Fitting an antibody to a CdiI immunity protein

The site on this bacterial CdiI immunity protein domain poses a problem of mixed chemistry. Acidic and polar side chains lie among aromatic and aliphatic ones, so a binder must cover nonpolar surface while finding partners for the groups it takes out of water.

Target: MTPVEIEDLRQFFGAYFHQDWCLDANEPDQIVQQYLSEGRSLKELTRLALLIEKYAELMDDDSALERALFSDLWCYYMPSADGLAAHAWLRHVASLLKATK

Starting antibody Fv: VH: QVQLQQSGPGLVKPSQTLSLTCGISGDSVSITKVKWNWLRQSPSRGLEWLGRTVYQSKWKNDYAVSMKSRITINPDTSRNQFSLQLNSVTPEDTAVYYCARRTYEVKSSELIFFVVWGRGTLVTVSS VL: QSVLTQPPSASGTPGQRVTISCSGSSSNIGRGGVNWYQQVPGKPPKLLIYYDSRRSSGVSDRFSGSKSGTSASLAISGLQSEDEADYYCEAIDPSIKEMVFGGGTKLTVL

Modelled complex:
Amino acid sequence: MTPVEIEDLRQFFGAYFHQDWCLDANEPDQIVQQYLSEGRSLKELTRLALLIEKYAELMDDDSALERALFSDLWCYYMPSADGLAAHAWLRHVASLLKATK
Amino acid sequence: QVQLQQSGPGLVKPSQTLSLTCGISGDSVSITKVKWNWLRQSPSRGLEWLGRTVYQSKWKNDYAVSMKSRITINPDTSRNQFSLQLNSVTPEDTAVYYCARRTYEVKSSELIFFVVWGRGTLVTVSS
Amino acid sequence: QSVLTQPPSASGTPGQRVTISCSGSSSNIGRGGVNWYQQVPGKPPKLLIYYDSRRSSGVSDRFSGSKSGTSASLAISGLQSEDEADYYCEAIDPSIKEMVFGGGTKLTVL
Repeated sequence: MTPVEIEDLRQFFGAYFHQDWCLDANEPDQIVQQYLSEGRSLKELTRLALLIEKYAELMDDDSALERALFSDLWCYYMPSADGLAAHAWLRHVASLLKATK
Repeated sequence: QVQLQQSGPGLVKPSQTLSLTCGISGDSVSITKVKWNWLRQSPSRGLEWLGRTVYQSKWKNDYAVSMKSRITINPDTSRNQFSLQLNSVTPEDTAVYYCARRTYEVKSSELIFFVVWGRGTLVTVSS
Repeated sequence: QSVLTQPPSASGTPGQRVTISCSGSSSNIGRGGVNWYQQVPGKPPKLLIYYDSRRSSGVSDRFSGSKSGTSASLAISGLQSEDEADYYCEAIDPSIKEMVFGGGTKLTVL
């Protein structure tokens, strides 16, 4: 992925799933809803969803992907703590972003 | 530059309400996603987080579990400040009280945590 | 009774390297980032380190932070007399939805 694509992912994961994210919401879907409530265009949401899917495809291993979410994208949410595979969680987030009209 | 100016009485009698105000310059209290916090510090308990108020589409307040029954934090957009009220105080509430602004920003190549503290207000709860 | 455990004191001589530990649990340090603050008497805390190891703007590169499992460490290299202060660690604990702090470490420069 290009540096611009990684920066776009950081603007989502780092800014919304920051180290204090659990004070902002009770569960990660509420963080996604906060992002959605800020008047994003369908084009912006579709682009982000595609970037998330592209990022998830870079790694086969769920543990490696979870570590990359933290180290590369600055995401403090840990899907495994909720019994979720990182690939499954990222596909879920992408589906939430695509479902908004 | 954002600055925080604390005010309020330094002496409060037991069973009364502790009231403090944190004035804000260089920023609006209603700026979205900025966390406006109250904390306190005492020799016996060290630093403790009391709660916060945040504007994000609407105002949300979060309080420490131990304080939840006695605490209120209120933003005041017209005066550009936020306040702390702590009801039914005891000598165990004696502490230096701080307000603090917390926010996270993502720039091109950096994650930045920005925190600004007020100067602190010693509040003594004594008869 | 702080949620995070720090040694109450540490000491060193000018030019030395000193480390200050911060022990927590899987529910706080193990899940959240760690911030470190310096506090000079009579002043509010000053942010040194955030997100485990990132230095705040204007903070000397003599200060560094690290985290492993449920423990974090602040290191101060090239110790100077002005480093004499109290040092606090902080983390978020998602299980109680609170910000939690260490009890503080008083650093003395001999």

All structures and outcomes here are model predictions, untested by experiment. H: and L: mark the antibody's heavy and light chains, each numbered sequentially, and unprefixed residues belong to the target. Each step edits the incumbent, the best design so far, and is compared with it.

The H:E110G + L:P94R variant is predicted to bind better than the start. In CDR-L3, L:Pro94 rests against Cys22, whereas arginine also reaches Trp21 and forms a salt bridge with Asp82. Position H:110, in CDR-H3, only grazes Trp74 before and after. The longer reach at L:94 may help, though neither edit is isolated. Both are carried forward.

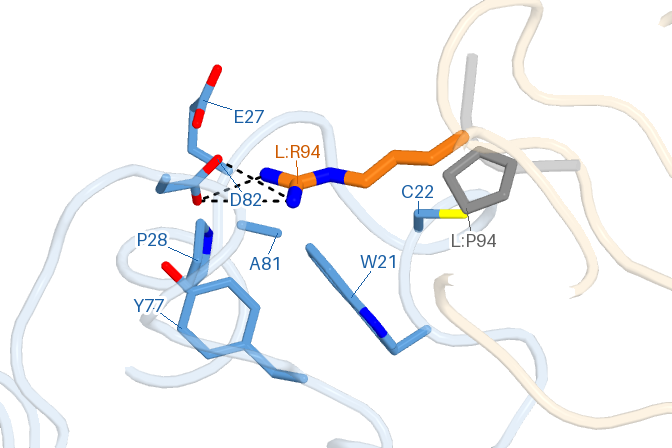
L:P94R near Trp21, Cys22 and Asp82, with the old side chain gray, the new one orange and target residues blue. These views use one predicted model apiece and draw its polar contacts as dashes; the text follows the consensus of the predictions, so the two can differ.

Consider next H:G110T + L:G32A, which leaves predicted affinity about level. Threonine still just brushes Trp74, and alanine in CDR-L1 skims Gln19 as well as Tyr76. Elsewhere L:Asp52 gains a hydrogen bond to Tyr76, while H:Lys33 loses its salt bridge with Glu38. These small side chains seem tolerated, but the incumbent stays.

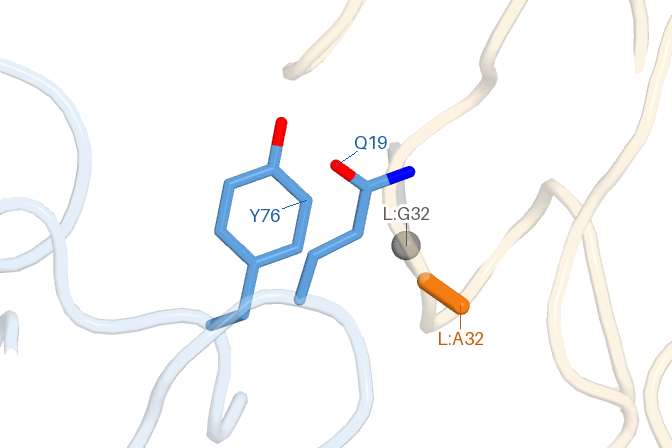
L:G32A beside Gln19 and Tyr76.

H:K35R + L:M99L makes the antibody bind better in the model. H:Lys35, in CDR-H1, has only marginal contact in the incumbent; arginine restores the starting salt bridge with Asp24 and hydrogen-bonds to His18. In CDR-L3, leucine lightly meets Asp20 and Leu23, where methionine has no lasting contact. Either edit could be responsible, and both are kept.

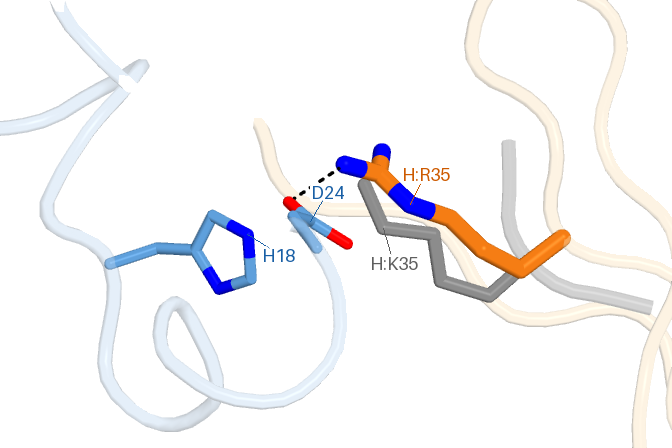
H:K35R with His18 and Asp24.

With H:K33Y + L:G32N, predicted binding worsens greatly. Tyrosine in CDR-H1 keeps the hydrogen bond to Tyr16, but exchanges lysine's salt bridge with Glu38 for a hydrogen bond and packing. Asparagine only skims Gln19 and Cys22, and framework H:Trp49 leaves Leu23. Added bulk at either position may disturb the fit. The pair is discarded.

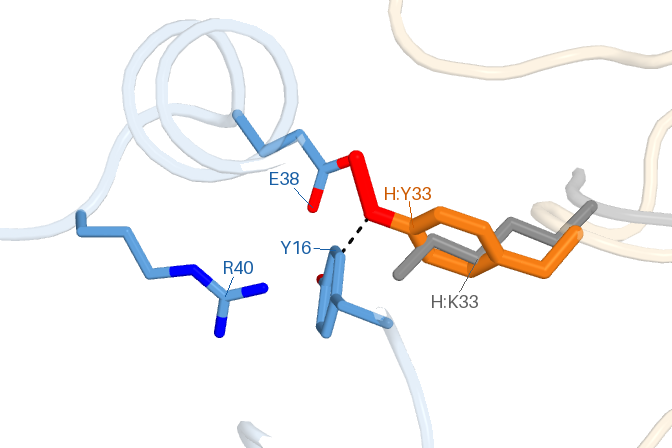
H:K33Y among Tyr16, Glu38 and Arg40.

The L:I92A variant is expected to bind better. Isoleucine in CDR-L3 packs against Asp20, Cys22 and Leu23; alanine keeps only Asp20, while L:Lys97 gains a hydrogen bond to Asn26. This lone edit earns the credit despite touching less, perhaps because the branched side chain crowds the target's loop. It joins the incumbent.

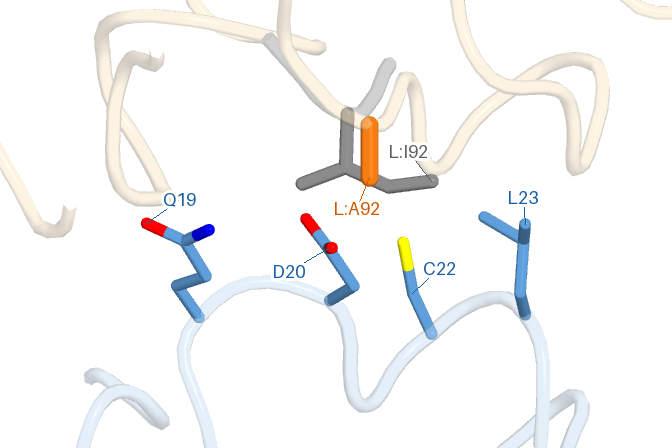
L:I92A beside Gln19, Asp20, Cys22 and Leu23.

Now take L:N35V, for which computed affinity is essentially unchanged. Asparagine in CDR-L1 hydrogen-bonds to Gln19, which nonpolar valine merely brushes. H:Tyr104 picks up packing on Gln19 and may compensate. The bond appears dispensable, but the edit is not adopted.

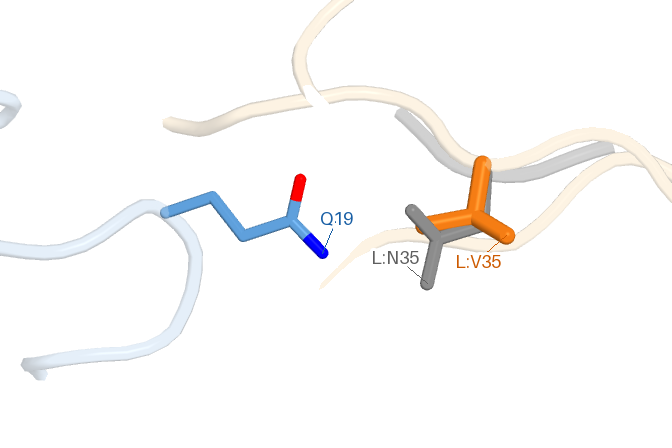
L:N35V beside Gln19.

H:G110D makes no real difference to predicted binding. Aspartate, like glycine, scarcely reaches Trp74, although neighboring H:Leu111 loses its packing on Gly14. A position this peripheral can apparently carry a negative charge. Glycine stays.

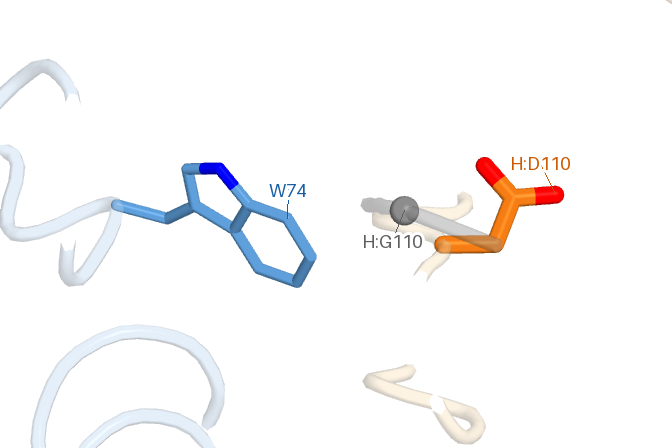
H:G110D near Trp74.

For H:Y104W, modelled binding worsens. Tyrosine in CDR-H3 lies against His18 and Asp20 and hydrogen-bonds to the latter. Tryptophan extends the packing to Gln19 but loses that bond, and L:Tyr51 comes off His18. A well-placed hydroxyl is probably worth more here than a larger ring, so tyrosine is retained.

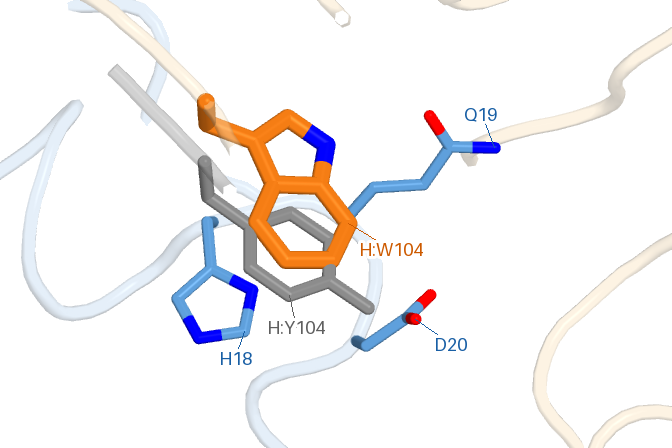
H:Y104W against His18, Gln19 and Asp20.

The L:D52E + L:R94E variant is predicted to bind about as well as the incumbent. In CDR-L2, glutamate keeps aspartate's hydrogen bond to Tyr76 and adds packing. L:Glu94 retains Cys22 but gives up Trp21 and the salt bridges that arginine now makes with Glu27 and Asp82. Either those bridges matter little or L:Glu52 offsets their loss. Neither edit is kept.

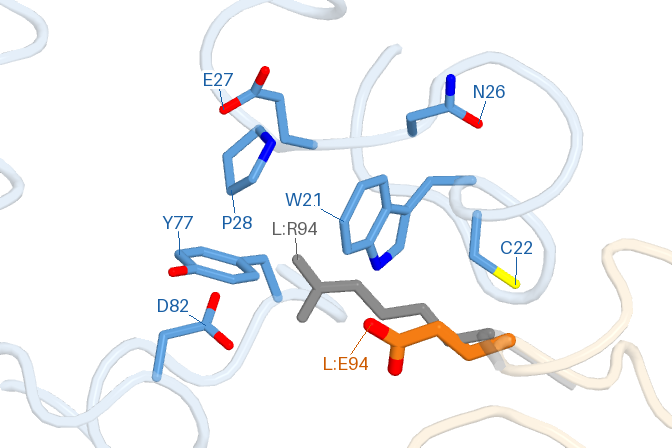
L:R94E near Trp21, Cys22, Glu27 and Asp82.

Consider L:S56P + L:R94P, where predicted affinity falls. Position L:56, in CDR-L2, has no stable contact either way. L:Pro94 keeps only Cys22, just as glutamate does, so these contacts alone do not explain the difference. Proline's rigidity in either loop may be the cost. The incumbent stands.

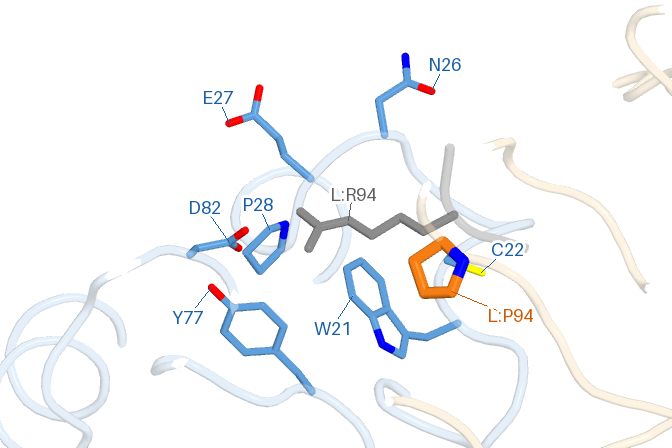
L:R94P near Trp21, Cys22, Glu27 and Asp82.

H:R35G + L:G33L makes the antibody bind far worse in the model. Glycine abandons arginine's bonds to His18 and Asp24. In CDR-L1, leucine turns a glancing contact into packing on Gln19, Phe70 and Tyr76, while H:Val106 loses its backbone hydrogen bond to Gln11. The lost positive charge, a displacement by leucine, or both could be at fault. Both edits are dropped.

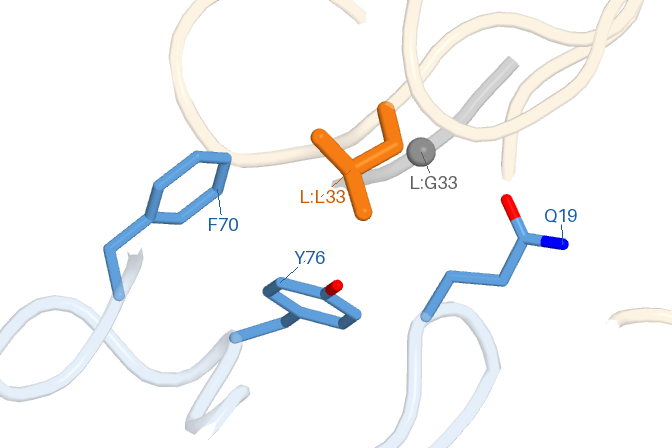
L:G33L among Gln19, Phe70 and Tyr76.

With H:S57T + L:D93E, predicted binding holds. In CDR-H2, serine's hydrogen bond to Ser37 gives way to threonine's packing on Glu38, plausibly an even trade. Either acid at L:93, in CDR-L3, only grazes Cys22. The incumbent is unchanged.

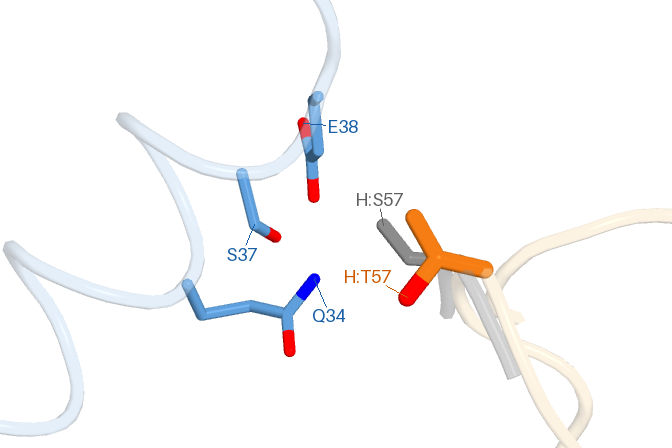
H:S57T beside Gln34, Ser37 and Glu38.

The H:R102Q + L:Y51Q variant is expected to bind less well. Neutral glutamine in CDR-H3 forfeits arginine's salt bridge with Asp20. In CDR-L2, glutamine keeps Tyr76 and a backbone hydrogen bond to Gln19, but loses tyrosine's packing on His18 and Gln19. Both edits loosen the hold on one loop, and either may account for the decline. Neither is carried forward.

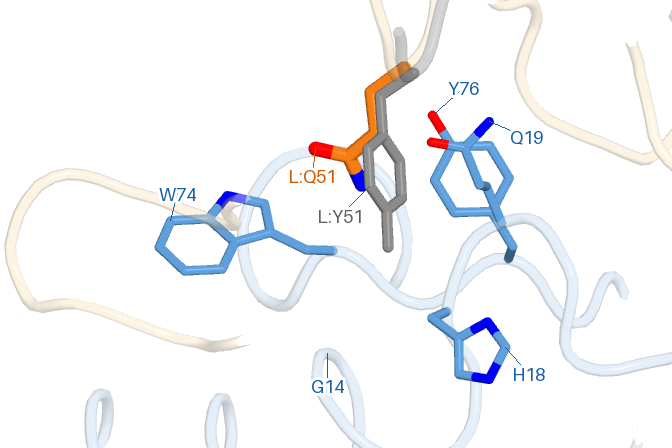
L:Y51Q near His18, Gln19 and Tyr76.

Take H:R35K + L:G30S, which neither raises nor lowers computed affinity appreciably. Lysine loses the hydrogen bond to His18 but here keeps the salt bridge with Asp24. Serine in CDR-L1, like glycine, just brushes Met78. This suggests that positive charge at H:35 matters more than arginine itself. The incumbent remains.

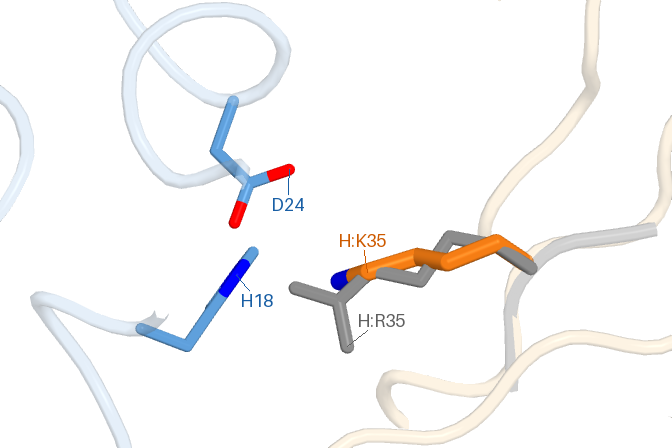
H:R35K with His18 and Asp24.

For L:G32R + L:D93G, predicted binding worsens sharply. The original residues only skim the target, L:Gly32 at Gln19 and Tyr76 and L:Asp93 at Cys22. The variant cannot be placed reliably, so its contacts offer no explanation. Arginine may be too large, or glycine may loosen CDR-L3. The pair is discarded.

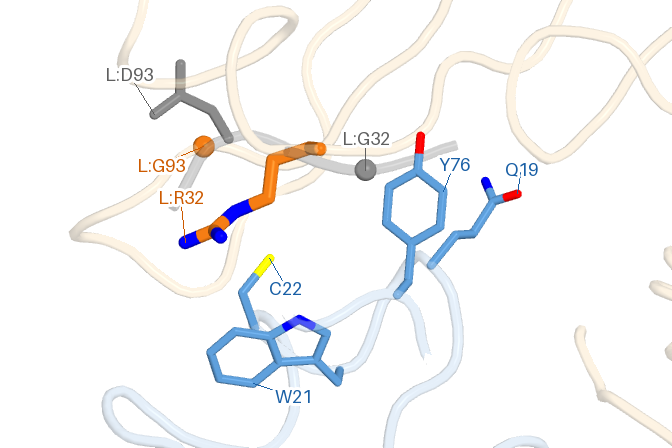
L:G32R + L:D93G with Gln19, Trp21, Cys22 and Tyr76.

The best design overall comes from the fifth step and carries H:K35R + H:E110G + L:I92A + L:P94R + L:M99L. It is predicted to bind far better than the start, with a confidently modelled interface.

Final design: VH: QVQLQQSGPGLVKPSQTLSLTCGISGDSVSITKVRWNWLRQSPSRGLEWLGRTVYQSKWKNDYAVSMKSRITINPDTSRNQFSLQLNSVTPEDTAVYYCARRTYEVKSSGLIFFVVWGRGTLVTVSS VL: QSVLTQPPSASGTPGQRVTISCSGSSSNIGRGGVNWYQQVPGKPPKLLIYYDSRRSSGVSDRFSGSKSGTSASLAISGLQSEDEADYYCEAADRSIKELVFGGGTKLTVL

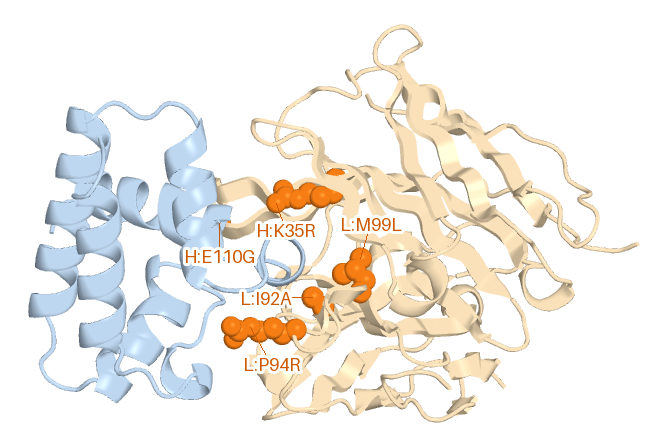
The final complex, with the target pale blue, the antibody pale orange and side chains that differ from the start as orange spheres.

The predictions favor a binder centered on the stretch from His18 to Asp24. Positive side chains at H:35 and H:52 meet Asp24, and arginine at H:102 meets Asp20. Tyrosine suits H:104, where it bonds to Asp20, and L:51, where it covers His18, Gln19 and Tyr76. Alanine is preferred to isoleucine at L:92, while H:Trp49 and L:Leu99 pack on Leu23. On the flanks, H:Lys33 meets Tyr16 and Glu38, and H:Val106 and H:Leu111 cover Gly14 and Trp74. Arginine fits L:94, though its charge may be optional, and H:110 is permissive.

The predictions disfavor tryptophan at H:104. Less certainly, because these edits come in pairs, they argue against removing the positive charges at H:33, H:35 or H:102, placing bulk at L:32 or L:33, and using glycine at L:93 or proline at L:56 or L:94.